The target is a DUF4180 domain-containing protein from Kribbella.

Target sequence: MTDQVVKYGGHVVVAVSPDGPPIKTDQDVVDLIASHYYDEVEWFALPVERLDDAFFGLSSRIAGDIVQRFVMYGHQLAIVGDISHHLADSSNLRAFVDEANRGRQVWFLPDLTTLTERLSA

Starting minibinder sequence: NDPTPEERKKNGKIFFKEQEKVLSESGLSSEDKARIIKANAEVLKKAIGAEKKERKAILLPHDLSAKKVPEDVSKVMSKLIGILGDLMLGPSNN

Computed backbone of the complex, before any changes:
């Protein structure tokens, strides 16, 4: 499967393919952004299948670094998929996700449909 | 050789990789890096669709003197505009 560029209510969203290597480093993020630079992307919807479990371990700073790279390049990020087992293991992650979802830099959502509904509202 | 629009799109991907390398080695703040990235993204978008004469005009290294731009930021921007010019106009024989 390949990444798909979709418009929802005037918002350009890249639905990143679940197939492919993990996105772990700043360079992985830049490579993804570069492959879509001509699409005028507002949101990247990144499926949880493209992330290592280390992303959800807040002590590693991986999540912060990845989010900051998207922000530095002018993009917003949605992590889409089931993260319930990570949430069960970490109250700090639950708090982080709750706060993130109240903002506009990174959202943790169960699926792409939820993202499109929030952008259409 | 004057790159085609399709070659310019491919070269835009190369520019992002070169830009990240230059910025990561620069020592600039995250705020300065973001400002540079945004400015270059605007130039890149225009250069992909523009005719060669317009591309030469927008890719000239120079218009930083009238702005409040620190010398270290100015040096990095000039280097990046040079790289972008090579990618959008063809190396050295523009």
């Amino acid at each position: 499967m390949t990444d798909q560029v979709v418009k929802y209510g005037g918002h350009v969203v890249v639905a990143v393919s679940p197939d492919g290597p993990p996105i772990k480093t700043d360079q992985d993020v830049v490579d993804l952004i570069a492959s879509h630079y001509y699409d005028e992307v507002e949101w990247f919807a990144l499926p949880v299948e493209r992330l290592d479990d280390a992303f959800f371990g807040l002590s590693s700073r991986i999540a912060g670094d990845i989010v900051q790279r998207f922000v530095m390049y002018g993009h917003q990020l949605a992590i889409v998929g089931d993260i319930s087992h990570h949430l069960a293991d970490s109250s700090n992650l639950r708090a982080f996700v709750d706060e993130a979802n109240r903002g506009r830099q990174v959202w943790f959502l169960p699926d792409l449909t939820t993202l499109t509904e929030r952008l259409s509202a | 050789n004057d790159p085609t629009p399709e070659e310019r799109k491919k070269n835009g991907k190369i520019f992002f990789k070169e830009q990240e390398k230059v910025l990561s080695e620069s020592g600039l703040s995250s705020e300065d890096k973001a400002r540079i990235i945004k400015a270059n993204a605007e130039v890149l978008k225009k250069a992909i669709g523009a005719e060669k004469k317009e591309r030469k005009a927008i890719l000239l290294p120079h218009d930083l003197s009238a702005k409040k731009v620190p010398e270290d930021v100015s040096k990095v921007m000039s280097k990046l505009i040079g790289i972008l010019g090579d990618l959008m106009l063809g190396p050295s024989n523009n």

All structures and binding changes here are computed predictions, and none has been confirmed by measurement.

## Position 19

Would you call the binder swap p.Gln19Ser a gain or a loss?

Prediction: Seemingly a large loss against the parent sequence, the best design so far. Gln19, in the binder's first helix, only grazes target Tyr73, yet the serine mutant has no reliable modelled placement. So faint a contact does not explain the result.

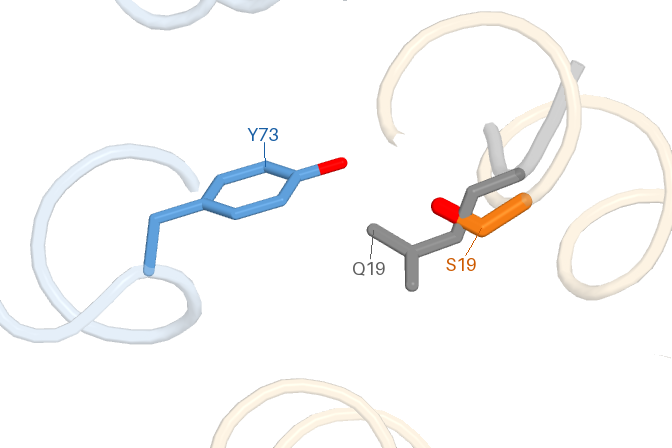
p.Gln19Ser near target Tyr73, with the old side chain gray, the new one orange and target residues blue. Each close-up shows one of several predicted models, with close polar atoms joined by dashes; only those that persist from model to model count as bonds in the text.

## Positions 20, 37 and 44

Do p.Glu20Gln, p.Ile37Thr and p.Leu44Arg weaken the interaction?

Prediction: Yes, greatly, and docking becomes uncertain. Binder Glu20 forms a salt bridge with target Arg69, which neutral glutamine cannot do. In the binder's second helix, Ile37 rests on target Met72 and Tyr73, and Leu44 on target Tyr37. Polar replacements may suit these greasy contacts poorly, though no swap is isolated.

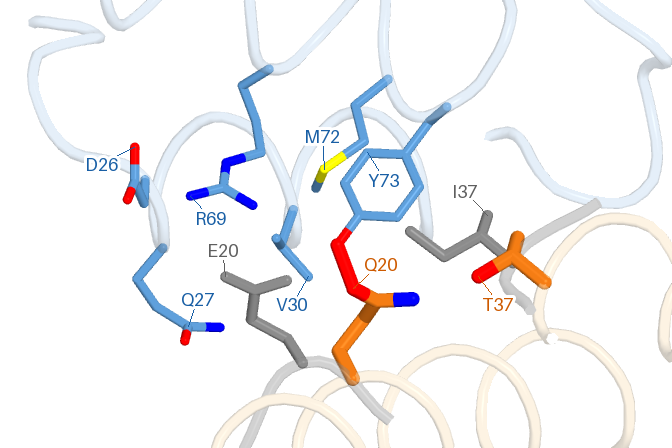
p.Glu20Gln and p.Ile37Thr with target Val30, Arg69, Met72 and Tyr73.

## Position 12

Is p.Gly12Ala harmful or helpful?

Prediction: Harmful, apparently. Gly12, in the binder's first helix, brushes target Tyr37, whereas alanine brushes target Tyr38. Binder Ala41 gains a backbone hydrogen bond with Tyr37, but binder Lys9 loses its own and Lys13 stops packing there. Even a methyl group may disturb the fit.

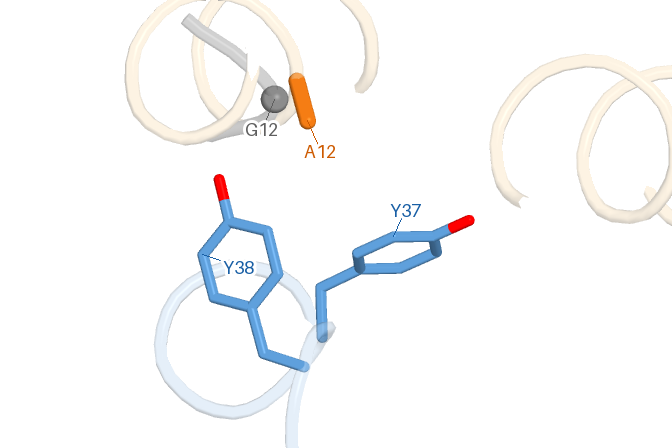
p.Gly12Ala beside target Tyr37 and Tyr38.

## Position 37

What does p.Ile37Trp do to binding?

Prediction: It weakens binding sharply. Binder Ile37 lies against target Met72 and Tyr73, while the tryptophan mutant cannot be placed with confidence. Both side chains are hydrophobic, so the ring's bulk is the likelier problem.

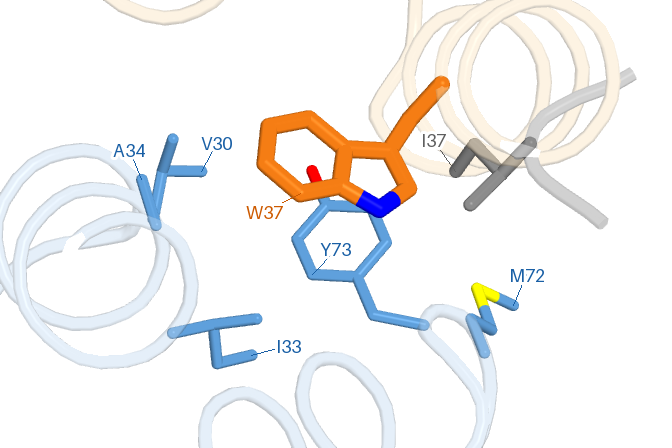
p.Ile37Trp near target Met72 and Tyr73.

## Position 20

In your view, is p.Glu20Asp a gain or a loss?

Prediction: Seemingly a gain, and this mutant becomes the parent sequence. Aspartate keeps glutamate's contact with target Val30, salt bridge with Arg69 and hydrogen bond with Tyr73, and now packs against that tyrosine too. Binder Phe16 reaches target Ile33, and binder Lys17 pairs with target Asp31. The shorter acid may let the first helix sit closer.

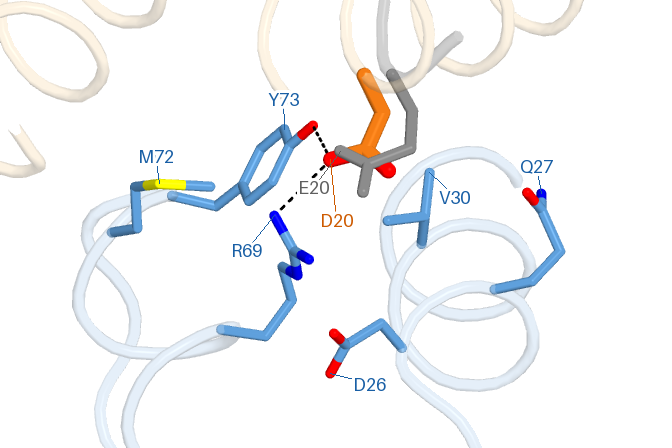
p.Glu20Asp among target Val30, Arg69 and Tyr73.

## Positions 17 and 44

Do p.Lys17Ala and p.Leu44Ile weaken the interaction?

Prediction: Yes, considerably. Alanine gives up binder Lys17's salt bridge with target Asp31, while isoleucine meets target Tyr37 as leucine does. Binder Lys9 also loses its hydrogen bond with Tyr37, and binder Ala34 leaves target Met72. The missing charge is a plausible cause, but either swap could contribute.

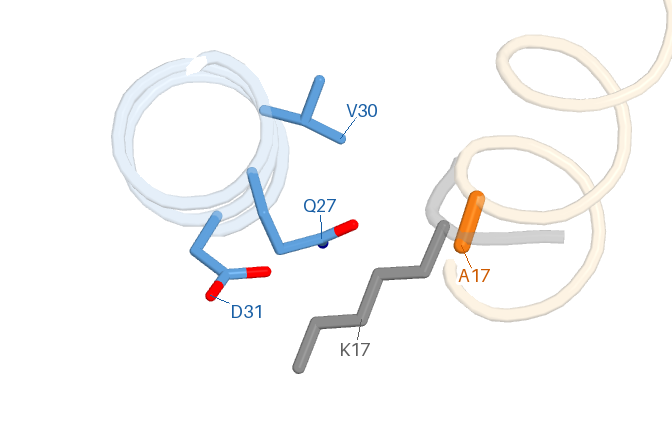
p.Lys17Ala opposite target Asp31.

## Positions 34, 37 and 44

Are p.Ala34Lys, p.Ile37Lys and p.Leu44Arg harmful or helpful?

Prediction: Very harmful, apparently, leaving no dependable bound arrangement. These binder residues normally cover target Met72, Tyr73 and Tyr37. Three long, positive side chains probably make a poor substitute for that hydrophobic face.

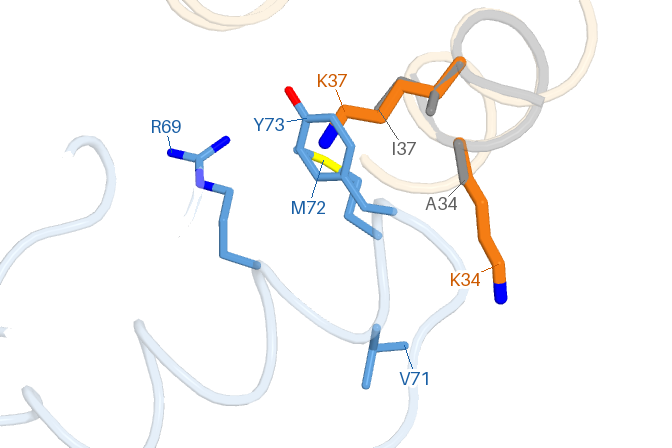
p.Ile37Lys and p.Ala34Lys, laid onto the parent's pose, near target Arg69, Met72 and Tyr73.

## Positions 3, 5 and 30

What do p.Pro3Ile, p.Pro5Lys and p.Ser30Asp do to binding?

Prediction: They strengthen it, and all three enter the parent sequence. Binder position 3, in a loop, makes no lasting contact either way. Lys5, in the first helix, skims target Tyr38, which proline does not. Asp30, in the second, keeps serine's light touch on target Met72 and adds one on Gln68. These marginal contacts neither explain the gain nor single out a swap.

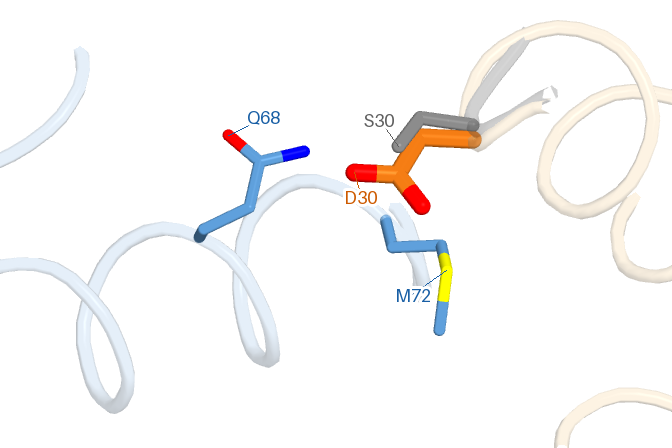
p.Ser30Asp beside target Gln68 and Met72.

## Position 12

Would you count p.Gly12Met as a gain or a loss?

Prediction: Seemingly a heavy loss. Unlike glycine, methionine packs against target Tyr37 and Tyr38, and binder Arg8, Lys9 and Ser24 find new contacts. However, binder Lys9 loses its hold on both tyrosines and Lys13 leaves Tyr37. As with alanine, the added side chain seems to displace its neighbors.

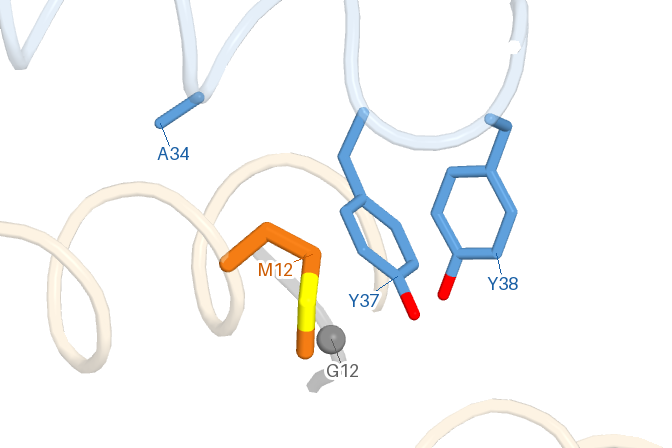
p.Gly12Met against target Tyr37 and Tyr38.

## Positions 33 and 69

Do p.Lys33Ile and p.Val69Leu weaken the interaction?

Prediction: Yes, markedly. In the binder's second helix, isoleucine leans on target Met72 just as lysine does, and binder loop position 69 has no stable contact before or after. Binder Ser24 gains a hydrogen bond with target Arg69, while binder Lys13 leaves target Ala34. The contacts leave so large a drop unexplained.

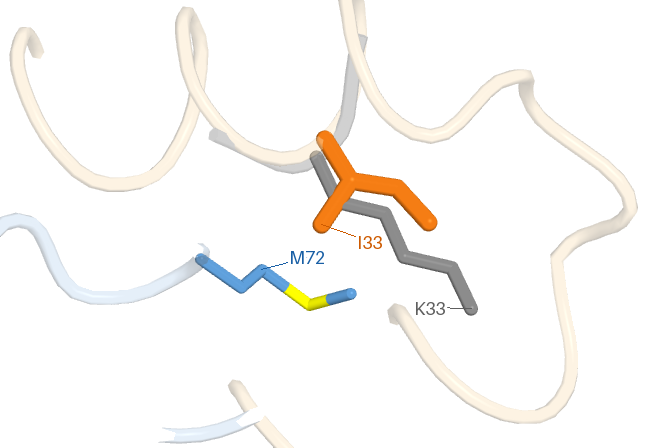
p.Lys33Ile next to target Met72.

## Position 12

Is p.Gly12Tyr harmful or helpful?

Prediction: Strongly harmful, apparently. Where glycine hardly meets the target, tyrosine packs against target Ala34, Tyr37 and Tyr38 and hydrogen-bonds to Ala34's backbone. Yet binder Phe16 leaves target Ile33, and binder Lys9 and Lys13 lose the same Tyr37 contacts as with alanine and methionine. This spot seems to have little room for a side chain.

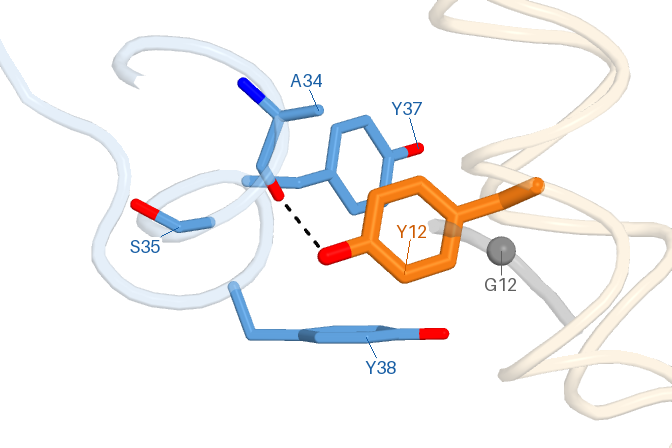
p.Gly12Tyr among target Ala34, Tyr37 and Tyr38.

## Positions 8, 9 and 20

What do p.Arg8Thr, p.Lys9Met and p.Asp20Leu do to binding?

Prediction: They weaken it severely, and no trustworthy complex emerges. In the parent sequence, Arg8 grazes target Tyr37 and Lys9 engages target Tyr37 and Tyr38. Leucine cannot reproduce binder Asp20's salt bridge with target Arg69 or hydrogen bond with Tyr73. That is a likely cost, though the other swaps may share the blame.

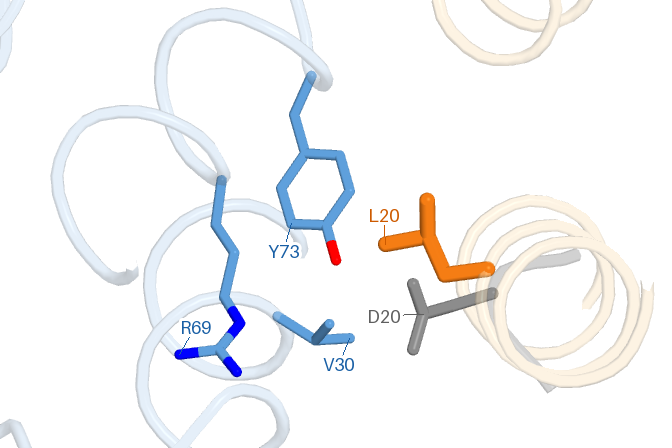
p.Asp20Leu near target Val30, Arg69 and Tyr73.

## Positions 13 and 48

Do you see p.Lys13Tyr with p.Ile48Met as a gain or a loss?

Prediction: Seemingly a loss. Tyrosine keeps binder Lys13's contacts with target Ala34 and Ser35 but misses Tyr37. In the second helix, methionine keeps binder Ile48's contact with target Tyr37 but misses Tyr38. Thinner coverage of these loop tyrosines may be responsible.

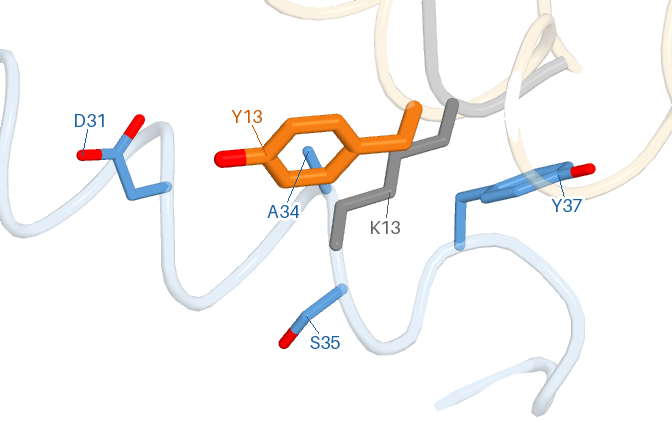
p.Lys13Tyr beside target Ala34, Ser35 and Tyr37.

## Positions 16, 20 and 37

Do p.Phe16Met, p.Asp20Glu and p.Ile37Val weaken the interaction?

Prediction: Yes, substantially. Valine retains isoleucine's partners, and methionine keeps phenylalanine's except target Ile33. Glutamate still bonds with target Arg69 and Tyr73 but approaches the negative target Asp26, while binder Lys33 nears the positive Arg69. Binder Lys17's salt bridge and the Tyr37 contacts of binder Lys9 and Lys13 disappear. Repulsion between like charges may contribute.

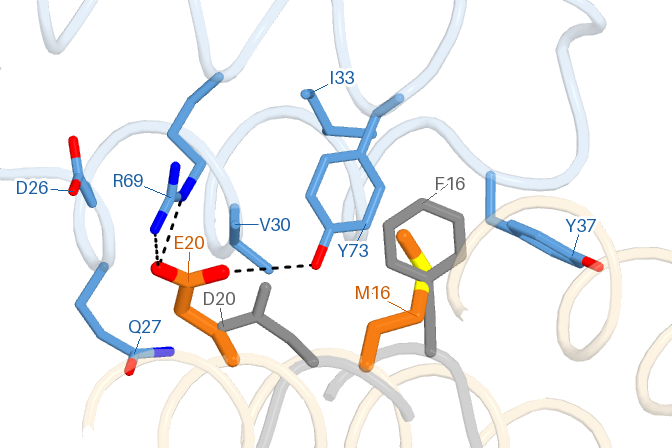
p.Asp20Glu and p.Phe16Met with target Asp26, Ile33, Arg69 and Tyr73.

## Position 19

Is p.Gln19Asn harmful or helpful?

Prediction: Very harmful, apparently. Asparagine preserves the amide, yet the binder's placement becomes uncertain, as it does with serine. Binder Gln19's faint contact with target Tyr73 offers no explanation. Both replacements favor helices less than glutamine does, so they may unsettle the first helix.

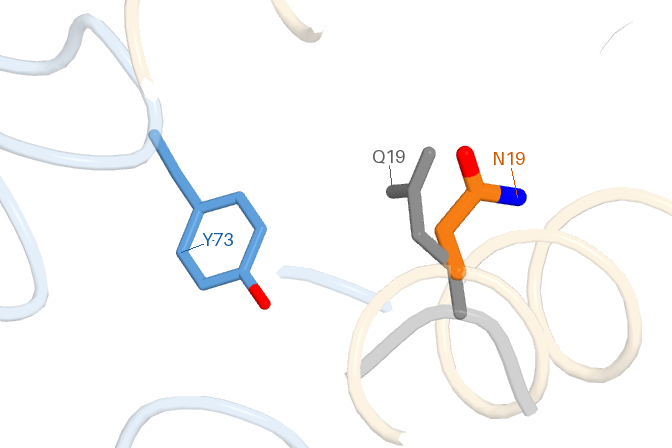
p.Gln19Asn near target Tyr73.

## Positions 16 and 48

What do p.Phe16Val and p.Ile48Val do to binding?

Prediction: They strengthen it, and both join the parent sequence. Binder Val16 keeps phenylalanine's contacts with target Ala34 and Tyr37 but gives up Ile33 and Tyr73. Binder Val48 stays on target Tyr38 and releases Tyr37. Smaller hydrophobic side chains may let the helices settle more comfortably, although neither swap can be credited alone.

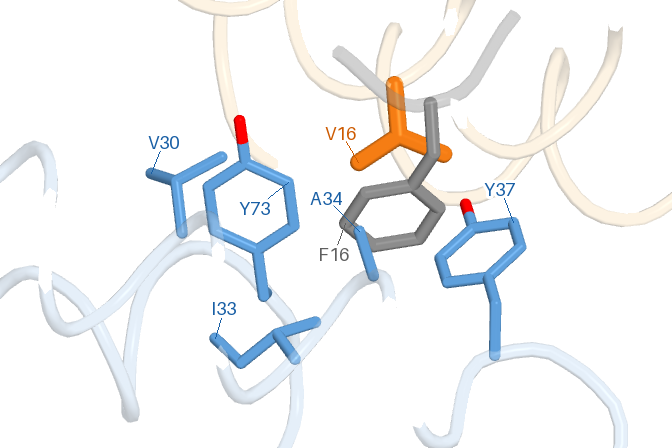
p.Phe16Val among target Ile33, Ala34, Tyr37 and Tyr73.

## Positions 20 and 37

Would you judge p.Asp20Glu with p.Ile37Met a gain or a loss?

Prediction: Seemingly a steep loss. Methionine covers target Met72 and Tyr73 as isoleucine does. Glutamate keeps the salt bridge with target Arg69 but loses Tyr73 and again approaches target Asp26. Binder Lys17 parts from target Asp31, and binder Lys33 and Ala34 from target Met72. The longer acid is a plausible culprit, though methionine may contribute.

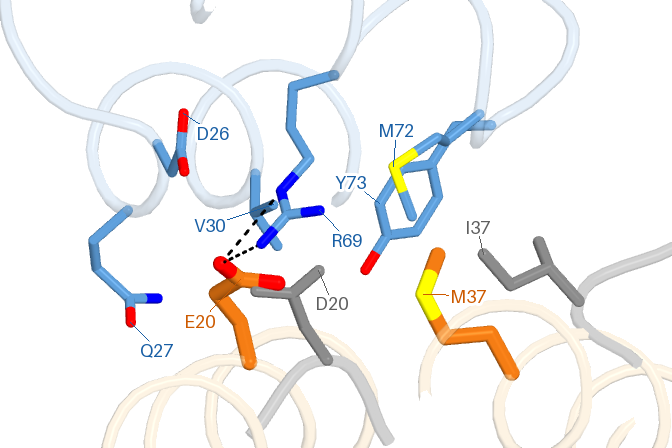
p.Asp20Glu and p.Ile37Met with target Asp26, Arg69, Met72 and Tyr73.

## The resulting design

The best design carries p.Pro3Ile, p.Pro5Lys, p.Phe16Val, p.Glu20Asp, p.Ser30Asp and p.Ile48Val. It is predicted to bind far better than the starting sequence, with a confidently modelled interface.

Final sequence: NDITKEERKKNGKIFVKEQDKVLSESGLSDEDKARIIKANAEVLKKAVGAEKKERKAILLPHDLSAKKVPEDVSKVMSKLIGILGDLMLGPSNN

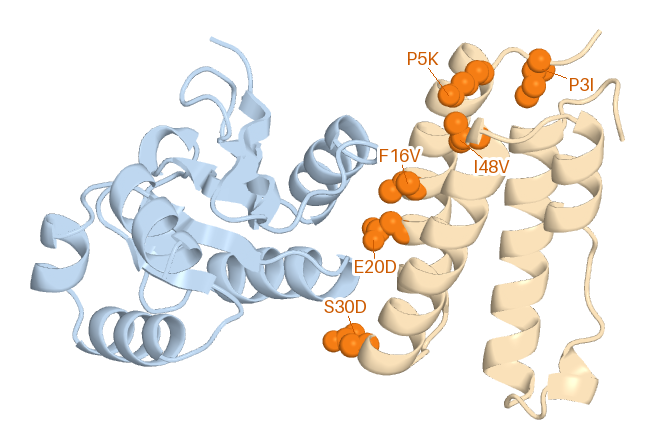
The final complex, with the target pale blue, the binder pale orange and side chains that differ from the start as orange spheres.

## What does this target want from a binder?

The predictions favor a short acid at binder position 20, where aspartate engages target Arg69 and Tyr73. Other polar links join binder Lys17 to target Asp31, binder Lys45 to target Glu40, and binder Asp30 to target Gln68.

They also favor modest hydrophobic side chains. Binder Ile37 and Ala34, helped by Lys33, cover the target's Met72 and Tyr73 patch. Binder Val16, Ala41, Leu44 and Val48 meet the target's loop tyrosines, Tyr37 and Tyr38, with binder Lys9 and Lys13 also lying against Tyr38.

On the binder, the predictions favor keeping Gly12 and Gln19, although neither makes much contact. They argue against tryptophan at 37 and a longer acid at 20. Less certainly, since those swaps come in groups, they disfavor removing the charge at 17 or 20 and putting polar or charged side chains at 34, 37 and 44.